The target was ribose-5-phosphate isomerase from Candidatus Taylorbacteria bacterium.

Target sequence: MKLIFAGDHAGFELKSKLIDYVRSLGHDSEDLGPLLPKAGDDYPDYVIPLAQKVAGKPSTEVRGIVVAGSGQGEIIAMNRVPGARAALFCPCNLELVKASRDHNDSNIFAIGARFCTPEEAKKGIQVWLETPFSNEERHVRRLNKIESLARS

Starting minibinder sequence: MSEAARRFLEAFKAYLRAVEEGAGPELLAQLIREMREGLEEMLRRGEVEEEDREVYEEYLRRFEEEARRLAQ

The predicted pose of the binder on its target:
């Protein structure tokens, strides 16, 4: 699978570790940056392009991983891109990670580097990558309503 | 990307792997020195803004503290 990464300076170290991790699992990765530590890195400049590259593609072929301080602003921004479905990692309960895949076909996973360990993030990514979308009618219907009802 | 920036990133990534693999304190210190050398070269060449320097220094301080802790 192709995994597209982005983040900010707060997530830079963790992002580097997680790129190595997913490559060790046999996935391809692309890093949209920042490629070096940078103050003043406004998250929309990095995460909107990521969401645009992911949106509209099968979540079995392309997904995004965002590593930032908290991930909160990042998911707000990315979820404004039609076809992007960003879920925020909560290390407290892996069932939330599974639900984001099984129920919601999440195609972007956001990780707050200030709120988890690298080991927690790796486990979250592992569960997120291995959990398929169920394709149940009710879930497909609800995802379609997001696209039709939120369209302006 | 400049050669100085690649030098920094290669040392940065090598440090992260070395910690994960349980490398000894001499290798960790060497990799931190390589990162600092790359940063200083980037600064001399005008490739790093002064405000960005603070971000690099914060990472380097954290790595130095980590390396000391792991040496104990």
């Amino acid at each position: 699978m192709k995994l597209i990464f982005a983040g900010d300076h707060a997530g830079f170290e963790l992002k580097s570790k997680l790129i190595d991790y997913v490559r060790s699992l046999g996935h391809d990765s692309e890093d949209l940056g920042p490629l070096l530590p940078k103050a003043g890195d406004d998250y929309p400049d990095y995460v909107i392009p990521l969401a645009q590259k992911v949106a509209g593609k099968p979540s079995t072929e392309v997904r995004g991983i965002v590593v930032a301080g908290s991930g909160q602003g990042e998911i707000i921004a990315m979820n404004r891109v039609p076809g992007a479905r960003a879920a925020l990692f909560c290390p407290c309960n892996l069932e939330l990670v599974k639900a984001s895949r099984d129920h919601n076909d999440s195609n972007i996973f956001a990780i707050g580097a200030r709120f988890c360990t690298p080991e927690e993030a790796k486990k979250g990514i592992q569960v997120w990558l291995e959990t398929p979308f169920s394709n149940e009618e009710r879930h497909v219907r609800r995802l379609n309503k997001i696209e039709s009802l939120a369209r302006s | 990307m400049s050669e100085a920036a690649r030098r920094f990133l290669e040392a940065f990534k090598a440090y992260l792997r070395a910690v994960e693999e349980g490398a000894g304190p001499e290798l960790l210190a060497q990799l931190i020195r390589e990162m600092r050398e790359g940063l200083e070269e980037m600064l001399r060449r005008g490739e790093v803004e002064e405000e960005d320097r603070e971000v690099y220094e914060e990472y380097l301080r954290r790595f130095e503290e980590e390396a000391r802790r792991l040496a104990q």

Every structure and outcome here reflects a computational prediction of the interface, not a laboratory measurement.

## Candidate 1

The variant with E to V at position 20, set against the starting design as reference, was a weaker predicted binder. E20, on the binder's first helix, had formed a salt bridge with target K122. Valine, short and uncharged, made no lasting contact, which probably explained the loss.

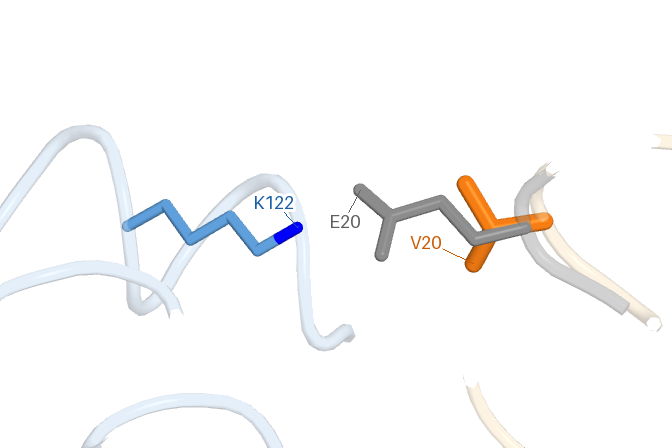
E to V at position 20 beside target K122, with the old side chain gray, the new one orange and target residues blue. In every panel, a dashed line is a polar contact in that particular model; the text follows the consensus of the predictions, so the two can differ.

## Candidate 2

With L to K at position 9 and F to T at position 12, predicted recognition of the target deteriorated sharply. Both original first-helix residues had rested against the target's F12, and binder F12 also against target E13. The variant could not be placed reliably. Making this hydrophobic patch polar was a plausible cause, though neither mutation could be singled out.

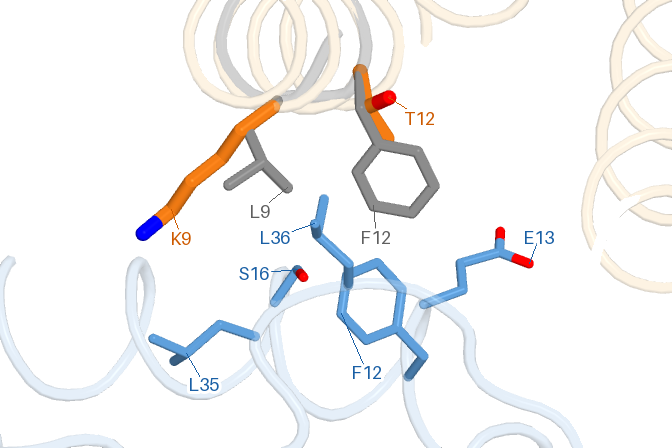
L to K at position 9 and F to T at position 12, overlaid on the reference pose near target F12, E13, L35 and L36.

## Candidate 3

Here R to K at position 17, E to Y at position 20 and F to I at position 63 were examined. Predicted binding was greatly diminished. Binder R17 and E20 had paired with target D20 and K122, while F63, on the third helix, had only grazed target E13. Tyrosine removed one partner's charge, but with no dependable binding mode, the cause remained uncertain.

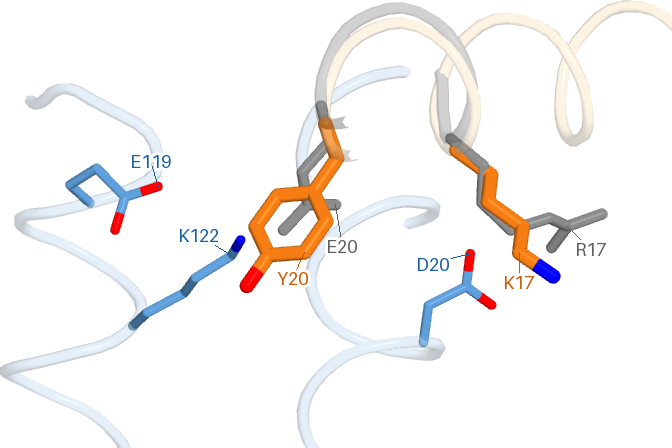
R to K at position 17 and E to Y at position 20, with target D20, E119 and K122.

## Candidate 4

The variant with L to V at position 16 was predicted to bind about as well as the reference, which stayed in place. This first-helix leucine had touched target E13 and K17; the shorter valine kept only K17. Elsewhere, binder F8 replaced Y59 against target P37, E20 met target K17, and E66 came near the like-charged target E13. Gains and losses apparently balanced.

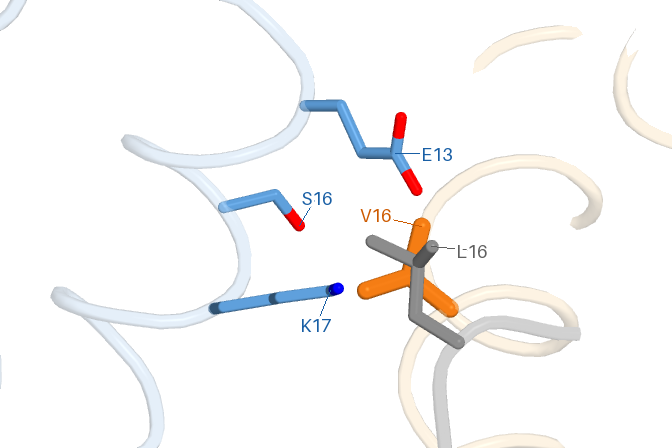
L to V at position 16, with target E13, S16 and K17.

## Candidate 5

With L to F at position 16, recognition was expected to deteriorate. Like valine, phenylalanine kept target K17 and lost E13, but this time the salt bridge from binder E20 to target K122 also disappeared. The bulkier ring may have displaced that end of the helix.

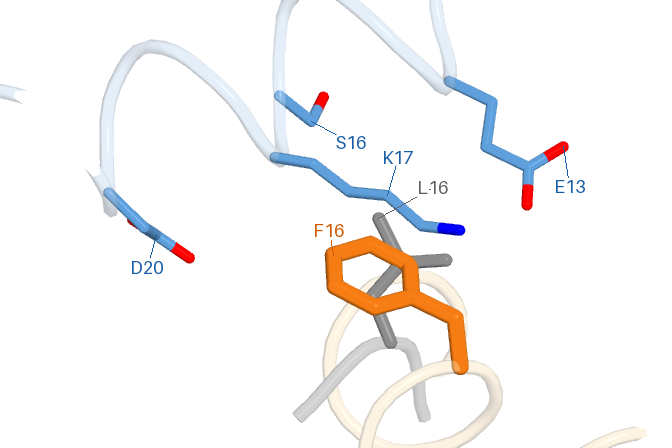
L to F at position 16, with target E13, S16, K17 and D20.

## Candidate 6

Here F to L at position 12 was examined, and it greatly diminished predicted binding. Leucine still reached target F12 but no longer E13, and binder Y59 lost its hydrogen bond to the E13 backbone. Hydrophobicity alone seemed insufficient: the site apparently needed the ring's broad, flat surface.

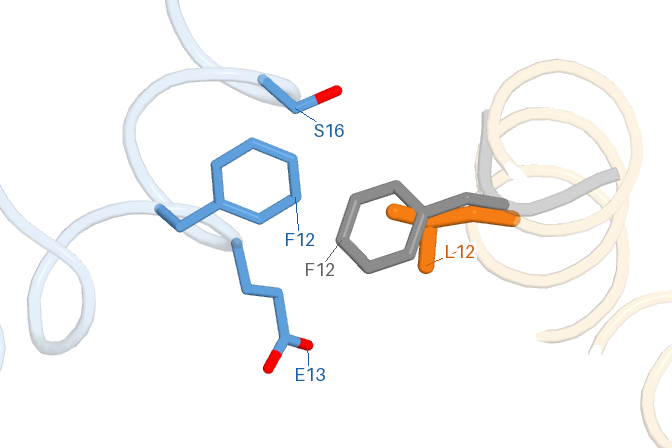
F to L at position 12, with target F12, E13 and S16.

## Candidate 7

The variant with E to L at position 51 and Y to F at position 59 was a roughly equivalent predicted binder, and was not kept. On the third helix, L51 only brushed target A39, where glutamate had packed. F59 stayed against target F12 and P37, but gave up tyrosine's packing against E13 and its hydrogen bonds to the H9 and E13 backbones. The hydroxyl therefore looked dispensable.

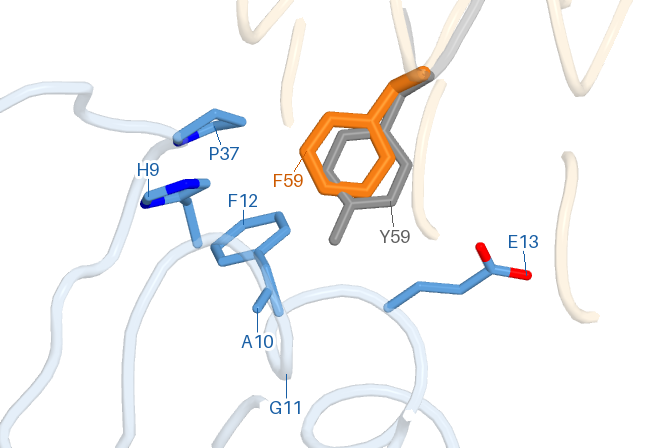
Y to F at position 59, with target H9 through E13 and P37.

## Candidate 8

With L to E at position 9 and D to A at position 52, predicted recognition fell steeply, and no convincing complex emerged. Binder L9 had lain against target F12, while D52, on the third helix, had touched target K38 and hydrogen-bonded to the A39 backbone. A charge beside an aromatic ring, the loss of that polar anchor, or both could have been responsible.

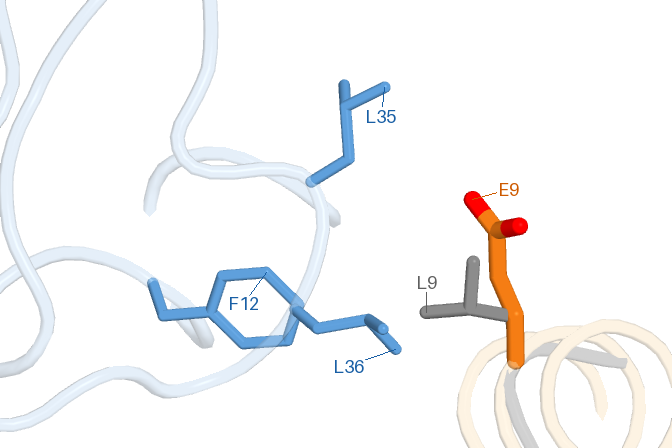
L to E at position 9, overlaid on the reference pose near target F12, L35 and L36.

## Candidate 9

Here F to R at position 12, E to R at position 51 and Y to H at position 59 were examined. Modelled binding was severely diminished, leaving no trustworthy pose. Both binder rings had packed against target F12 and E13, and E51 against target A39. Since even leucine had served poorly at position 12, arginine there was a natural suspect, though it was not tested alone.

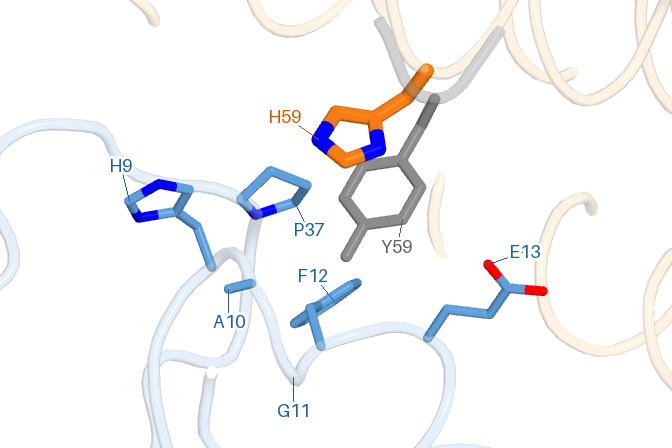
Y to H at position 59, overlaid on the reference pose near target H9 through E13 and P37.

## Candidate 10

The variant with A to R at position 5 and R to K at position 17 was a weaker predicted binder than the reference. Both first-helix sites kept their partners: R5 lay against target L36, and K17 paired with target D20. However, binder M1 lost target L35, and Y59 lost target F12. Bulk at position 5 may have shifted the binder, although the lysine could also have contributed.

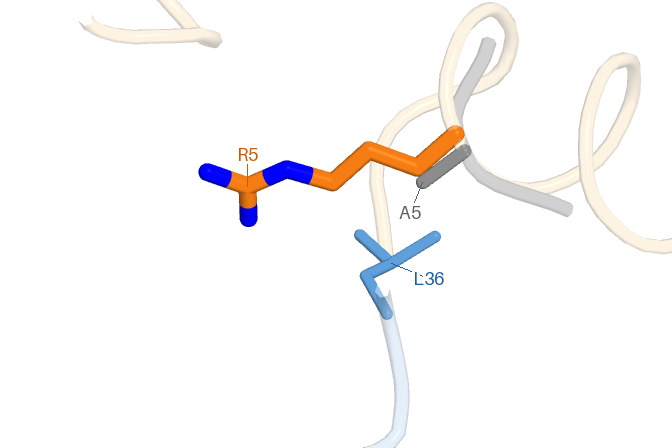
A to R at position 5, with target L36.

## Candidate 11

With L to A at position 9, recognition was predicted to improve, and this candidate became the reference. Alanine gave up leucine's contact with target F12 and only skimmed L35 and L36. Meanwhile binder F8 settled against target P37, and Y59 lost its hydrogen bonds to the target backbone. The smaller side chain may have let the first helix sit more favorably against the target loop.

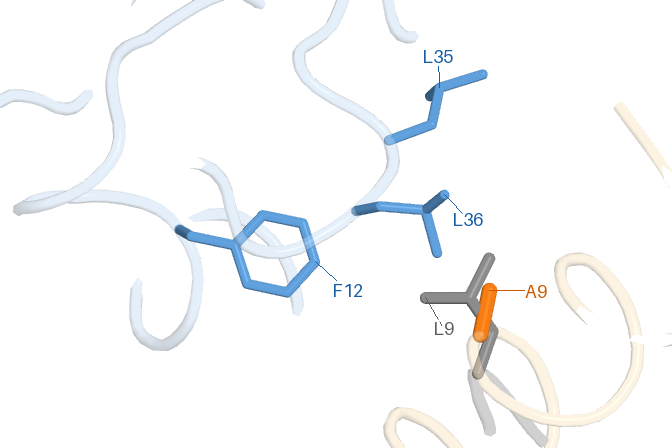
L to A at position 9, with target F12, L35 and L36.

## Candidate 12

Here M to L at position 1 and A to G at position 5 were examined. Predicted binding was enhanced, and both were carried into the new reference. At the binder's N terminus, leucine covered target L35 and L36, where methionine had been touching only L36. Glycine made little contact with L36, but binder F8 now reached it, while F12 gained packing against target S16 and R17 against target D20. The pair perhaps allowed a snugger fit.

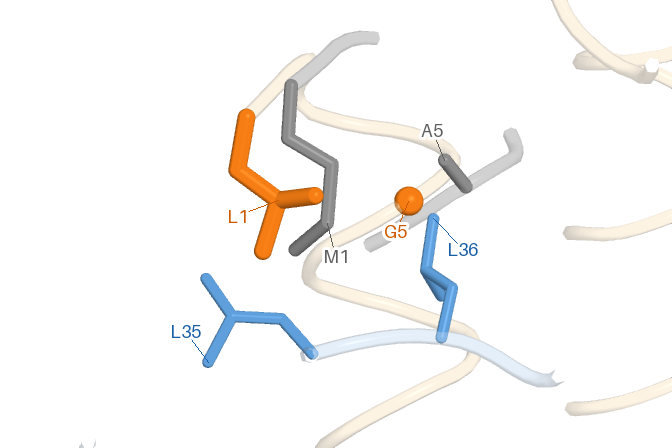
M to L at position 1 and A to G at position 5, with target L35 and L36.

## Candidate 13

The variant with F to L at position 8 was a far weaker predicted binder than the reference. This first-helix ring had spanned target L36 and P37; leucine held only L36. Binder A9 and Y56 gained target L36, and binder F12 gained P37 but left E13 and S16, while L16 left target K17. The ring had apparently kept the whole helix in position.

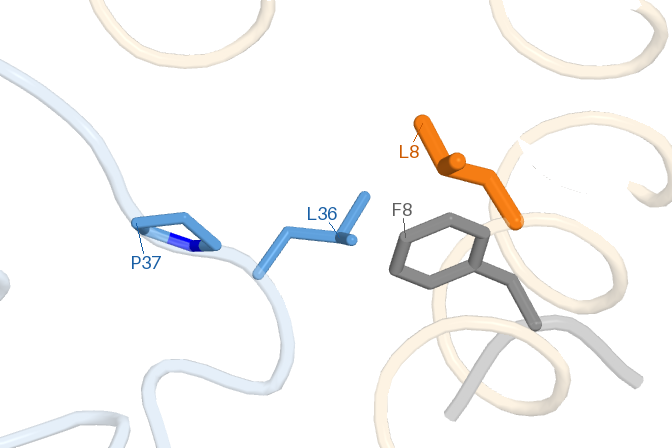
F to L at position 8, with target L36 and P37.

## Candidate 14

With F to L at position 8 and K to F at position 13, expected recognition deteriorated badly. Binder F8 had covered target L36 and P37, and K13 had touched target S16, but the variant found no reliable placement. A ring further along the helix evidently did not make up for the one removed.

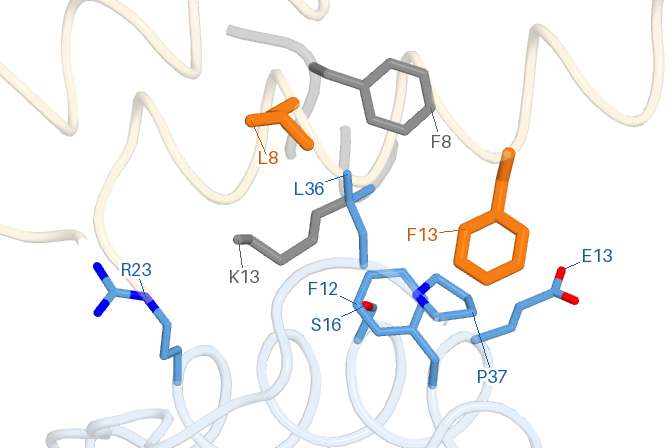
F to L at position 8 and K to F at position 13, with target F12, E13, S16, L36 and P37.

## Candidate 15

Here R to H at position 17 and R to Y at position 62 were examined. They greatly diminished predicted binding. Binder R17 had formed a salt bridge with target D20, and R62, on the third helix, with target E13. Neither replacement carries a dependable positive charge, which may explain why no credible pose remained.

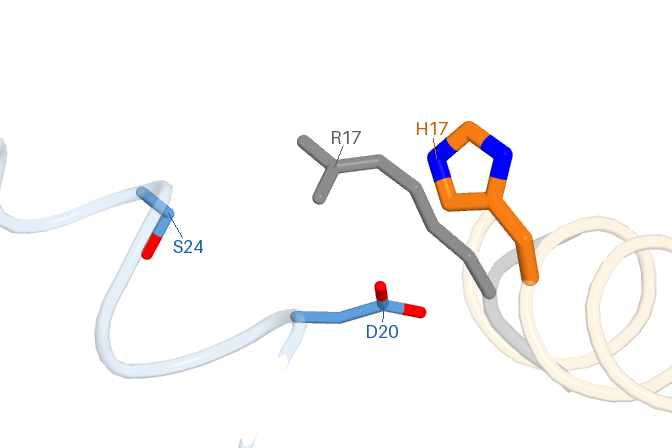
R to H at position 17, with target D20 and S24.

## Candidate 16

The variant with F to H at position 8, E to Q at position 20 and D to E at position 52 was a much weaker predicted binder, with no secure placement. Histidine made the ring facing target L36 and P37 polar. Glutamine removed the charge that paired with target K122, although that charge had also sat near target E119. Glutamate lengthened the side chain that had bonded to the target's A39 backbone. Their effects could not be separated.

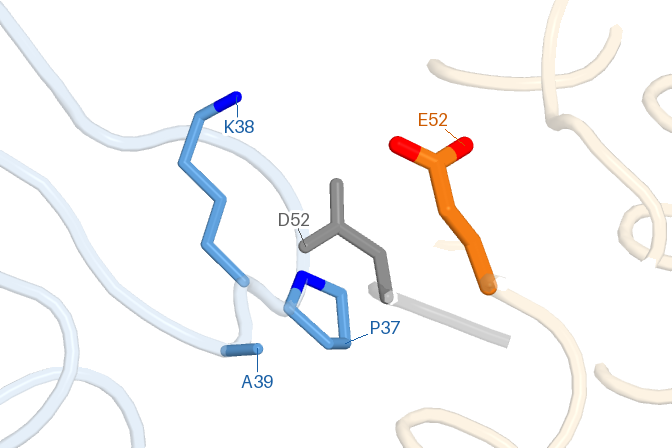
D to E at position 52, overlaid on the reference pose near target P37, K38 and A39.

## Candidate 17

With L to Y at position 39, D to S at position 52 and V to L at position 55, predicted recognition improved, and all three were kept. Position 39, on the second helix, made no persistent target contact before or after. S52 preserved the hydrogen bond to the target's A39 backbone but let go of K38, which now formed a salt bridge with binder E49. L55 added target H9 to valine's contacts with P37, K38 and A39, while binder R17 lost its packing against target D20 but kept the salt bridge. Fuller packing and the new charge pair were plausible contributors, though no mutation was isolated.

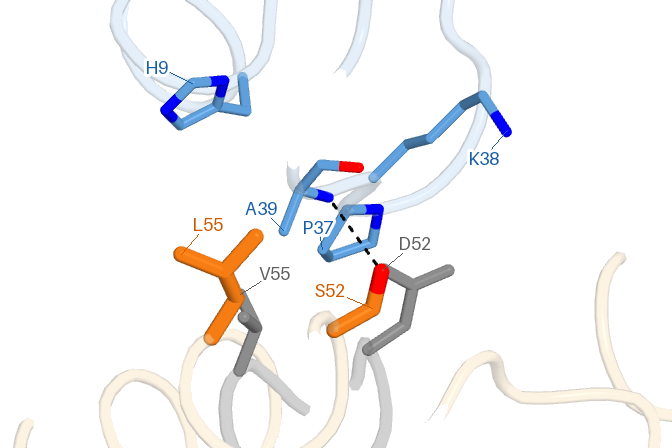
D to S at position 52 and V to L at position 55, with target H9, P37, K38 and A39.

## What the predictions favored

Candidate 17 was the best design overall, with a confidently modelled interface and far better predicted binding than the start. It combined its own mutations with those of candidates 11 and 12.

Final sequence: LSEAGRRFAEAFKAYLRAVEEGAGPELLAQLIREMREGYEEMLRRGEVEEESRELYEEYLRRFEEEARRLAQ

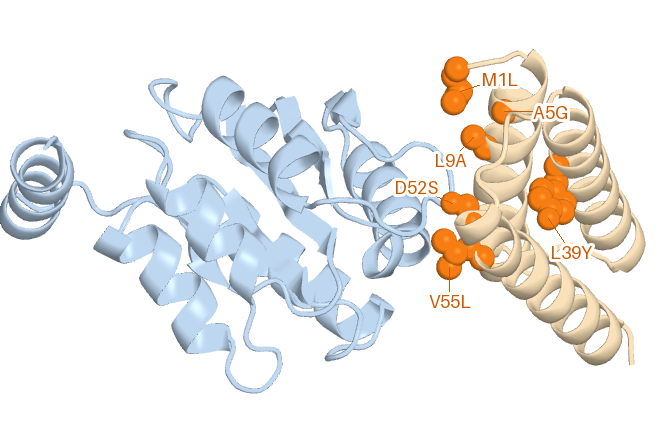
The final complex, with the target pale blue, the binder pale orange and side chains that differ from the start as orange spheres.

The predictions favored phenylalanine at binder position 8, against target L36 and P37, and at position 12, against target F12 and E13. Nearby, they favored small residues at 5 and 9, leucine at 1, and a medium aliphatic side chain at 16. On the third helix, the best design had a short hydrogen-bonding residue at 52 for the target's A39 backbone, leucine at 55, and aromatic rings at 56 and 59 against target P37, with the hydroxyl at 59 apparently optional.

Complementary charges surrounded this core: binder R17, E20, E49 and R62 paired with target D20, K122, K38 and E13, respectively. The predictions argued against replacing either key phenylalanine, even with leucine, putting a large ring at 16, or removing the charge at 20. Less certainly, because these came with other mutations, they also disfavored bulk at 5, charge at 9, and losing the positive charges at 17 and 62.